Editing a minibinder against a bacterial leucine-rich repeat protein

The target is a bacterial leucine-rich repeat protein: MGLFSKKPGLEKIDIERLLKHGFIATGNKRAPVRYADEEYRGLTLNYMPHFLKGCFTGCQRLENLLYGCEDRETVTIHAGAFDNCANLKTIEIRSFSGGIVVEDGAFCNCPLLEKVYISYQFMRPIIGNEPFSNCPNAKIVFGSASTYTHGW

The starting binder is: MLREVKLRARRLKDGYLLVEVDGKSFKVPFPKGFKIDPPSKRARAYYDEDNDRYYFLFAGEYRGRSQLSIYSAKEPVPDPENVEPDEVVIEV

In silico complex, binder last:
Amino acid sequence: MGLFSKKPGLEKIDIERLLKHGFIATGNKRAPVRYADEEYRGLTLNYMPHFLKGCFTGCQRLENLLYGCEDRETVTIHAGAFDNCANLKTIEIRSFSGGIVVEDGAFCNCPLLEKVYISYQFMRPIIGNEPFSNCPNAKIVFGSASTYTHGW
Amino acid sequence: MLREVKLRARRLKDGYLLVEVDGKSFKVPFPKGFKIDPPSKRARAYYDEDNDRYYFLFAGEYRGRSQLSIYSAKEPVPDPENVEPDEVVIEV
């Protein structure tokens, strides 16, 4: 048993676990493995159609997330998906041609969360009446998805 | 079952990589200023035999922060019409 480096690198990622159970449960609503490697402050992904309860619970280092939805795919942020993320400040969910669904309580106990950008083009997002629970600074900002930009 | 695949990529000028695996090309978001160094430790590609799709993983630094990018694709893209490719920037 050795100490793990805090520098970013792929040797510390259980890639099969991340791809199979945590981030890649495409069409499969099995409970996700919580993101266990808290070394990353920024995360970009495009393949997780369901952000299930607990999927990012207790992420202490994550500050920014960008999700770029695959063509014609719908992404759903389920209740409790982001819980107790101490440094999470900004999330962008971007979809050009697919749907975006945000359930009530999708973001809970995220004290620094300021902006949840919902960037869409052709399908109107479905946002629950109470997407935030105990997120005092958080708001949703609607915008247009660019056809070729996934910058953050 | 995941199979690691050899990855070769060239930068496109619009904030993407043109990634080549198994003779197929994919356009993957890769914003300017995202630094991976060395690529041999910070880039990986996998083919998911069960779902018939590729996964591309990049770990590095963006705007002074540790950044992880995970991108999945199923369908190859045709060659981009406005590609101004630079030298090969990633080969693992």

All structures and binding outcomes described here are computed predictions, not measurements.

1. Problem: What does Lys41Met + Leu68Ala, in a loop and strand 7, do to the starting binder, the first parent sequence? Solution: The predicted effect is strongly negative, and both edits are dropped. Leu68 packs against target Ile13, Tyr40 and Leu43, whereas alanine keeps only Tyr40 and the backbone hydrogen bonds. Position 41 moves from target Glu11 to Pro8, and the binder shifts. Lost hydrophobic packing is a likely cause, though neither edit is tested alone.

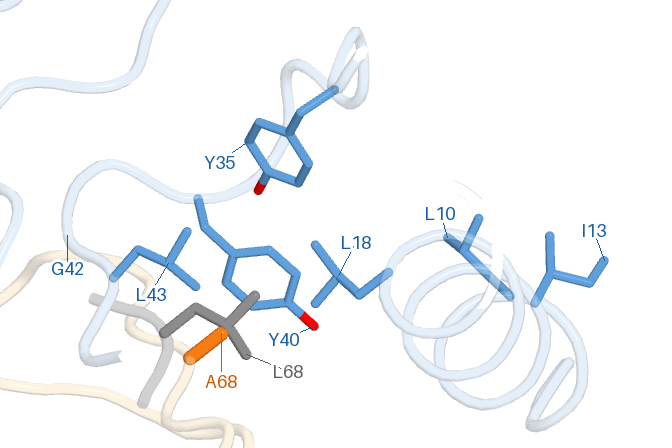
Leu68Ala is shown near target Ile13, Tyr40 and Leu43, with the old side chain gray, the new one orange and target residues blue. In every panel, a dashed line is a polar contact in that particular model; the text counts only contacts that most of the models share.

2. Problem: How does Tyr55Trp, in strand 6, fare? Solution: This design is expected to be a stronger binder and becomes the parent sequence. Tyrosine touches target Leu19, Ile24 and Tyr47, while tryptophan meets Phe23 and Tyr47. Binder Arg53 also gains contact with target Tyr47. The broader ring plausibly suits this aromatic patch.

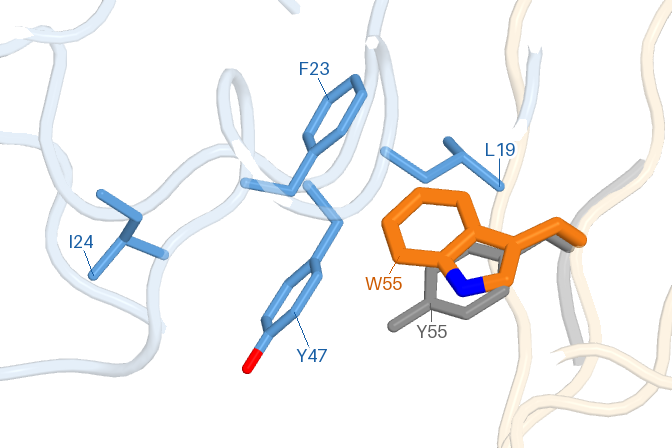
Tyr55Trp is shown with target Leu19, Phe23, Ile24 and Tyr47.

3. Problem: What follows from the loop edits Asn51Arg + Arg65Lys? Solution: The predicted effect is positive, and both join the parent sequence. Asn51 has no lasting partner, while arginine grazes target Ile24, Thr26 and Tyr47. Lys65 preserves the salt bridge to target Glu63 and still lies against the like-charged target Arg41. These small differences do not reveal which edit helps.

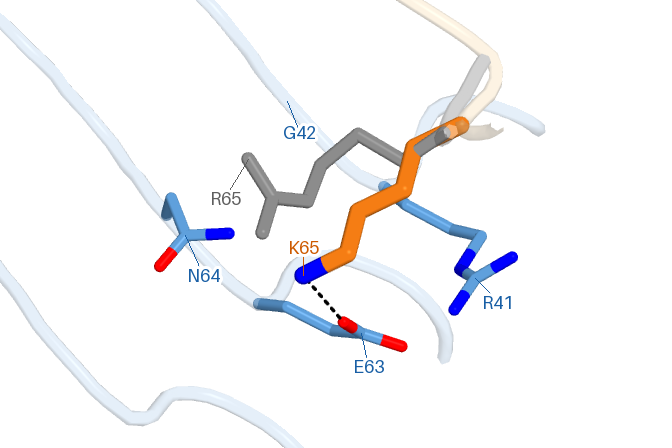
Arg65Lys is shown with target Arg41 and Glu63.

4. Problem: Does Ala43Val, in strand 5, alter binding? Solution: Predicted binding is about the same, so alanine stays. Both side chains only brush target Leu10, suggesting that the extra methyl groups find little to cover.

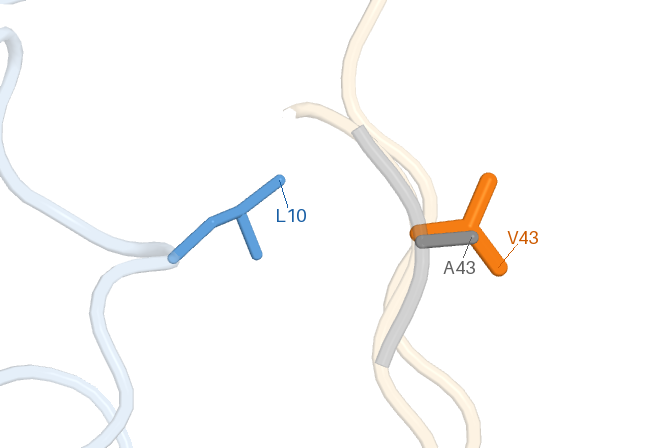
Ala43Val is shown beside target Leu10.

5. Problem: What happens with Phe58Tyr + Tyr71Phe, in strands 6 and 7? Solution: A weaker binder is expected, and neither edit is kept. Position 58 skims target Leu10 with either ring, and Phe71 adds target Thr44 to the existing Asn46 contact. Binder Ala59 and Ser69 lose their packing with target Leu10 and Trp152, respectively, so the cost may be indirect.

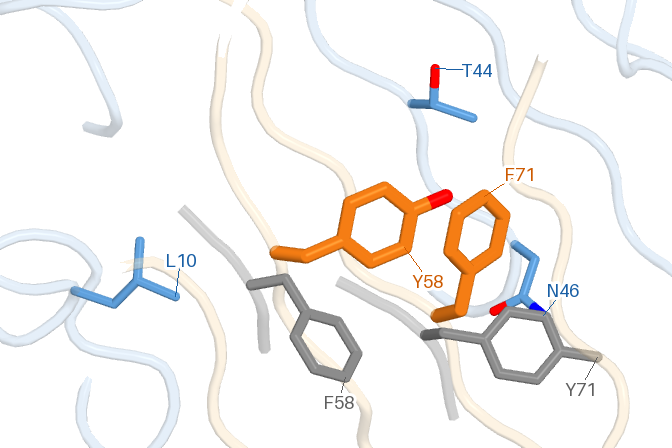
Phe58Tyr + Tyr71Phe is shown with target Leu10, Thr44 and Asn46.

6. Problem: How does Glu4Trp + Pro29Val, in strands 1 and 4, compare? Solution: The predicted effect is neutral, and the parent sequence stands. Position 4 has no steady partner before or after. Valine rests on target His150 and Trp152, which proline only grazes, but binder Phe34 loses Trp152. Gains and losses may cancel.

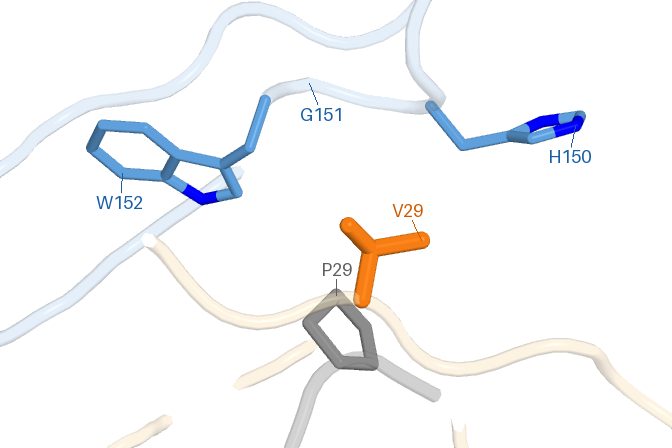
Pro29Val is shown with target His150, Gly151 and Trp152.

7. Problem: What do the loop edits Phe34Arg + Asp37Ser do? Solution: The predicted effect is negative, so both are discarded. Phe34 packs against target Trp152, whereas arginine merely brushes Thr44 and Gly151. Neither residue at 37 holds a target contact. Binder Tyr62 and Gln67 also leave Trp152, so reduced packing around that ring may contribute.

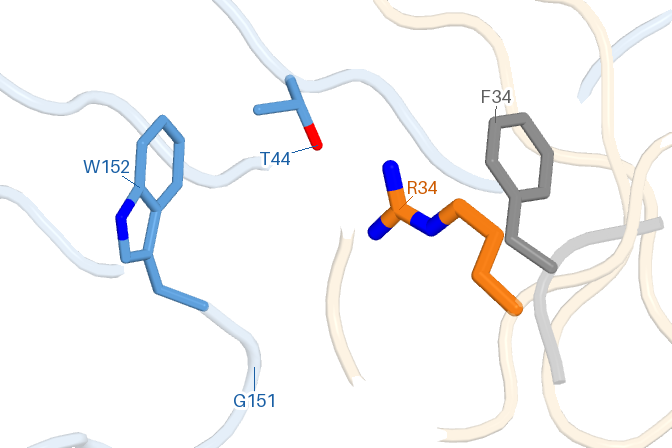
Phe34Arg is shown with target Thr44, Gly151 and Trp152.

8. Problem: What about the loop pair Phe34Arg + Lys65His? Solution: This design is expected to be a weaker binder and is set aside. Position 34 loses target Trp152. His65 hydrogen-bonds to target Arg41 but, being mostly uncharged, gives up the Glu63 salt bridge. Either loss could matter.

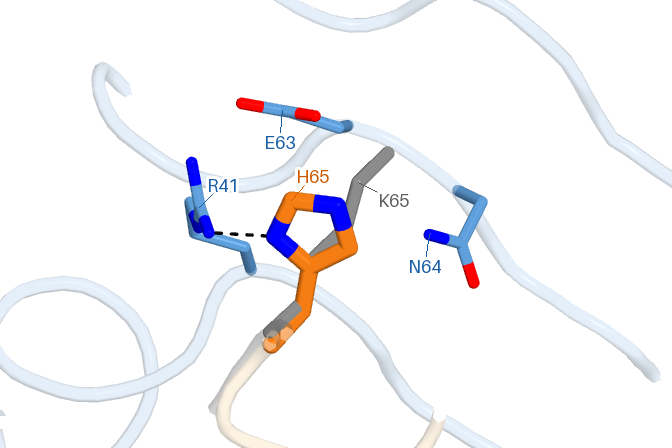
Lys65His is shown with target Arg41, Glu63 and Asn64.

9. Problem: How does Pro31Val + Arg53Tyr, in a loop and strand 6, turn out? Solution: A much weaker binder is expected, and the edits are dropped. Val31 trades proline's packing on target Trp152 for faint contact with His150 and Gly151. Tyr53 loses both the salt bridge to target Glu70 and the packing on Tyr47. Removing that charge pair is a plausible cause, though this design cannot separate the edits.

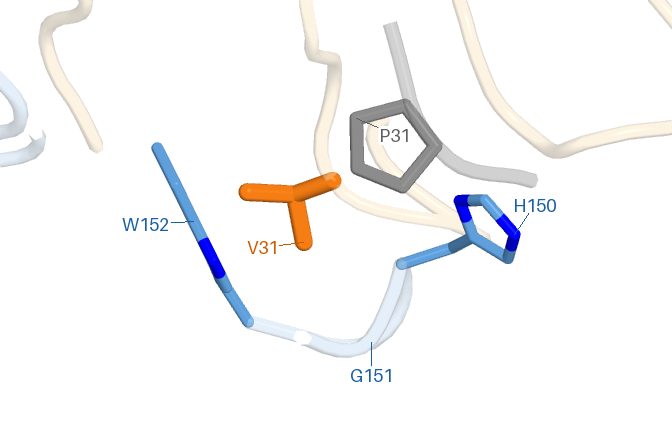
Pro31Val is shown with target His150, Gly151 and Trp152.

10. Problem: What is the effect of the loop edit Lys35Val? Solution: Little change in binding is predicted, and lysine remains. Neither side chain engages the target steadily, which may explain why the charge is dispensable.

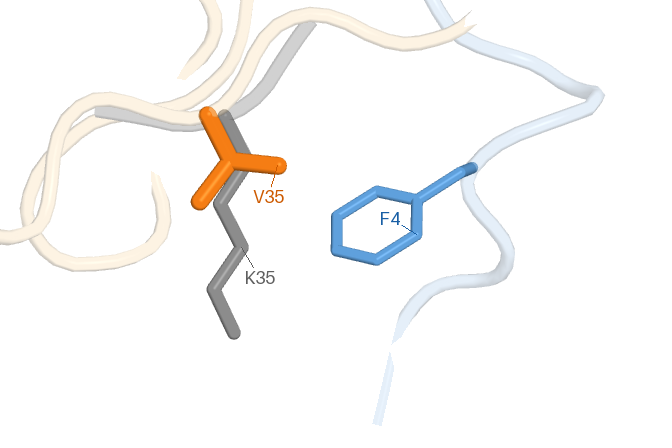
Lys35Val is shown with target Phe4.

11. Problem: What does Lys35Asn do at the same site? Solution: The predicted effect is neutral, leaving the parent sequence unchanged. Unlike lysine, asparagine touches and hydrogen-bonds to target Lys7. Such a bond may gain little over bonding to water.

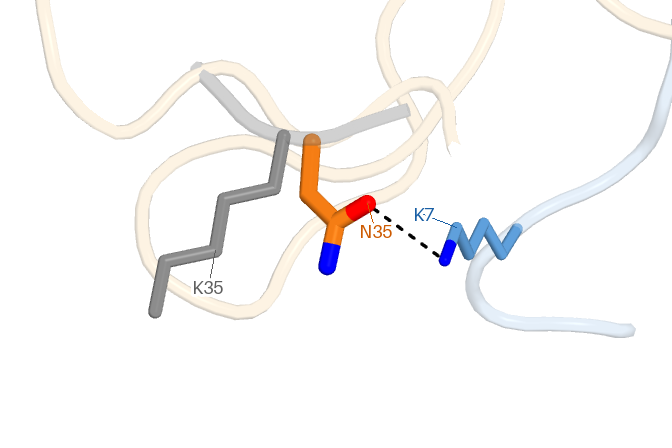
Lys35Asn is shown beside target Lys7.

12. Problem: How does Tyr16Ser + Lys41Asp, in strand 3 and a loop, fare? Solution: The design is expected to bind about as well, and is not adopted. Serine loses tyrosine's slight touch on target His150. Asp41 loses a backbone hydrogen bond to target Leu10, only skimming it and Gly9. A new salt bridge between binder Asp37 and target Lys7 may compensate.

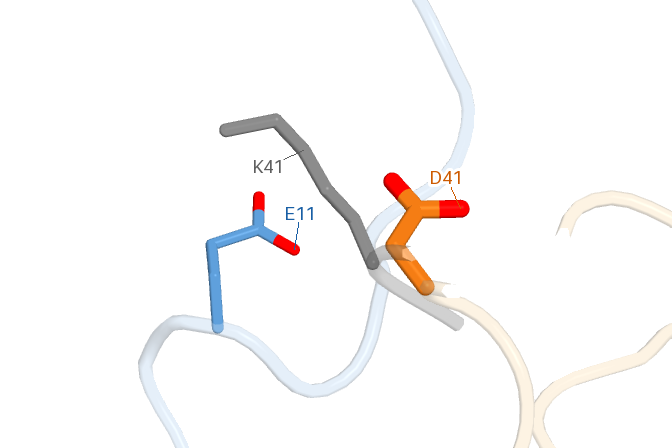
Lys41Asp is shown with target Glu11.

13. Problem: What comes of Ala59Arg + Gln67Asp, in strands 6 and 7? Solution: The predicted effect is strongly negative, and neither is retained. Arg59 still contacts target Leu10 and Tyr40, adding a hydrogen bond to Tyr40. Asp67 keeps the bond to target Thr44 and gains one to the Leu43 backbone, but loses Trp152. The binder shifts, suggesting that the new bulk or charges fit poorly despite the extra bonds.

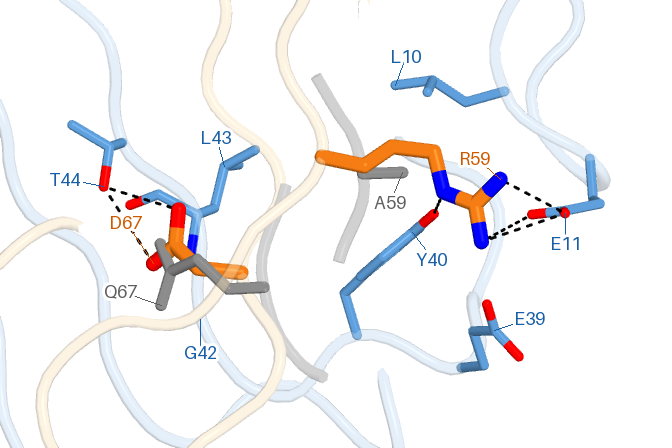
Ala59Arg + Gln67Asp is shown with target Leu10, Tyr40, Leu43 and Thr44.

14. Problem: Does Pro29Leu + Ala59Leu, in strands 4 and 6, change binding? Solution: A weaker binder is expected, so the parent sequence stays. Leu59 meets target Leu10 and Tyr40, just as alanine does. Leu29 firms up proline's light contact with target Trp152, while binder Phe34 and Tyr62 lose that ring. Either leucine may crowd its neighbours.

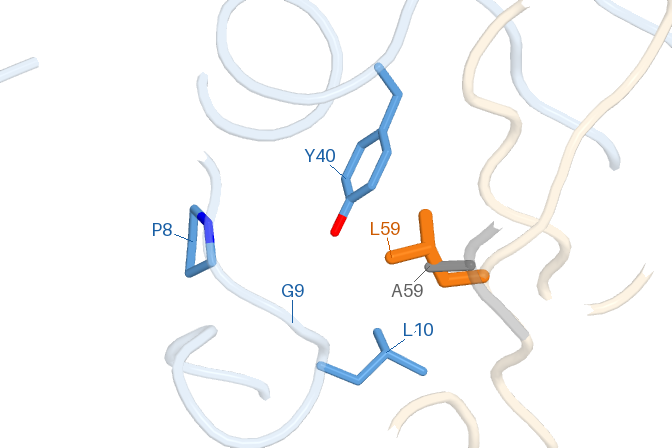
Ala59Leu is shown with target Leu10 and Tyr40.

15. Problem: What does Leu2Phe do in strand 1? Solution: Predicted binding hardly changes, and leucine is kept. Contact moves along a target helix from Leu19 to Ile15 and Glu16, apparently an even exchange.

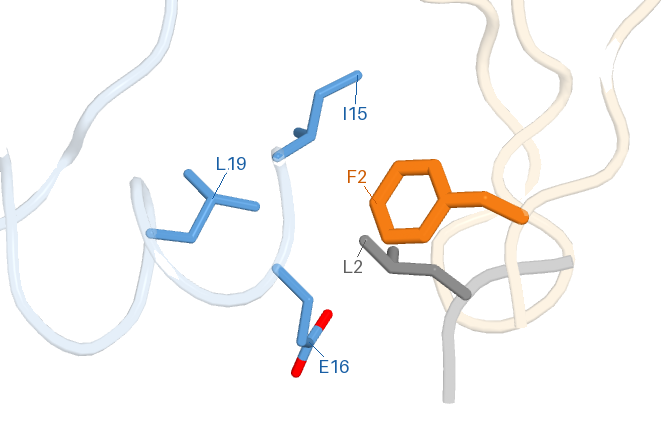
Leu2Phe is shown with target Ile15, Glu16 and Leu19.

16. Problem: How does Arg53Lys, in strand 6, compare? Solution: The predicted effect is strongly negative, so arginine stays. Lysine keeps the charge yet holds neither target Glu70 nor Tyr47, and binder Phe34 and Gln67 lose target Trp152. The site probably needs arginine's longer reach and flat guanidinium group.

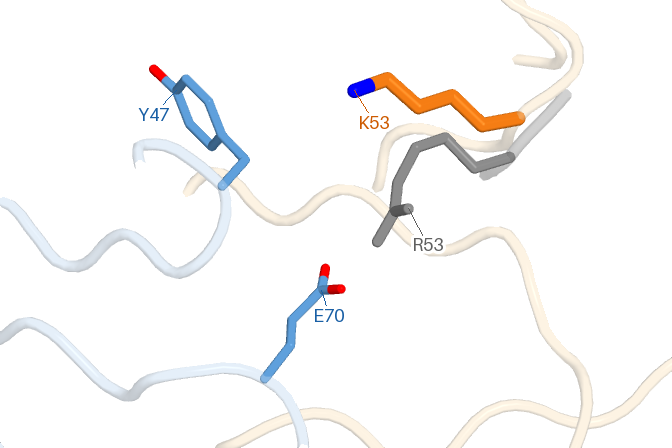
Arg53Lys is shown with target Tyr47 and Glu70.

17. Problem: What happens with Ile70Phe, in strand 7? Solution: This design is expected to be a weaker binder and is not kept. Backbone pairing with target Thr44 and packing on Leu45 persist, but the ring contacts Leu18 in place of Leu43. Branched isoleucine may fit better against the target strand.

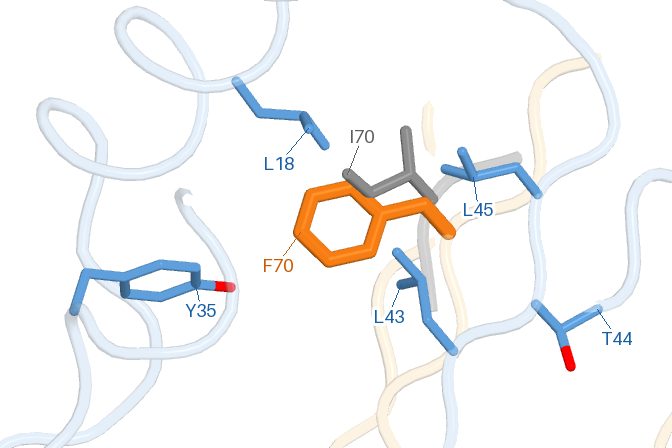
Ile70Phe is shown with target Leu18, Leu43, Thr44 and Leu45.

The best design carries Asn51Arg + Tyr55Trp + Arg65Lys and is expected to be a much stronger binder than the start: MLREVKLRARRLKDGYLLVEVDGKSFKVPFPKGFKIDPPSKRARAYYDEDRDRYWFLFAGEYRGKSQLSIYSAKEPVPDPENVEPDEVVIEV

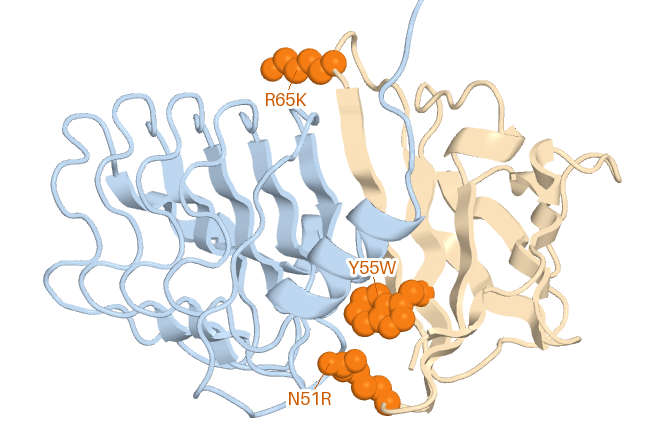
The final complex is shown with the target pale blue, the binder pale orange and side chains that differ from the start as orange spheres.

The predictions favor a binder whose strand 7, from Ser66 to Ser72, hydrogen-bonds along target Arg41 to Asn46, with aliphatic Leu68 and Ile70 covering target Tyr40, Leu43 and Leu45. On strand 6, they favor arginine at 53 for target Glu70 and Tyr47, and tryptophan at 55, which lies against target Leu19 and Tyr47 in the final model. Binder Leu57 and a small Ala59 cover target Leu10, while binder Pro31, Phe34, Tyr62 and Gln67 surround target Trp152. Binder Arg51 and Lys65 are supported only as a pair.

The clearest things to avoid in the binder are lysine at 53 and phenylalanine at 70. Paired edits also argue, less directly, against shrinking Leu68, enlarging Ala59 or putting a charge at 34 or 67. The edits tried at 2, 35 and 43 leave predicted binding about the same, so a new contact alone is no assurance of improvement.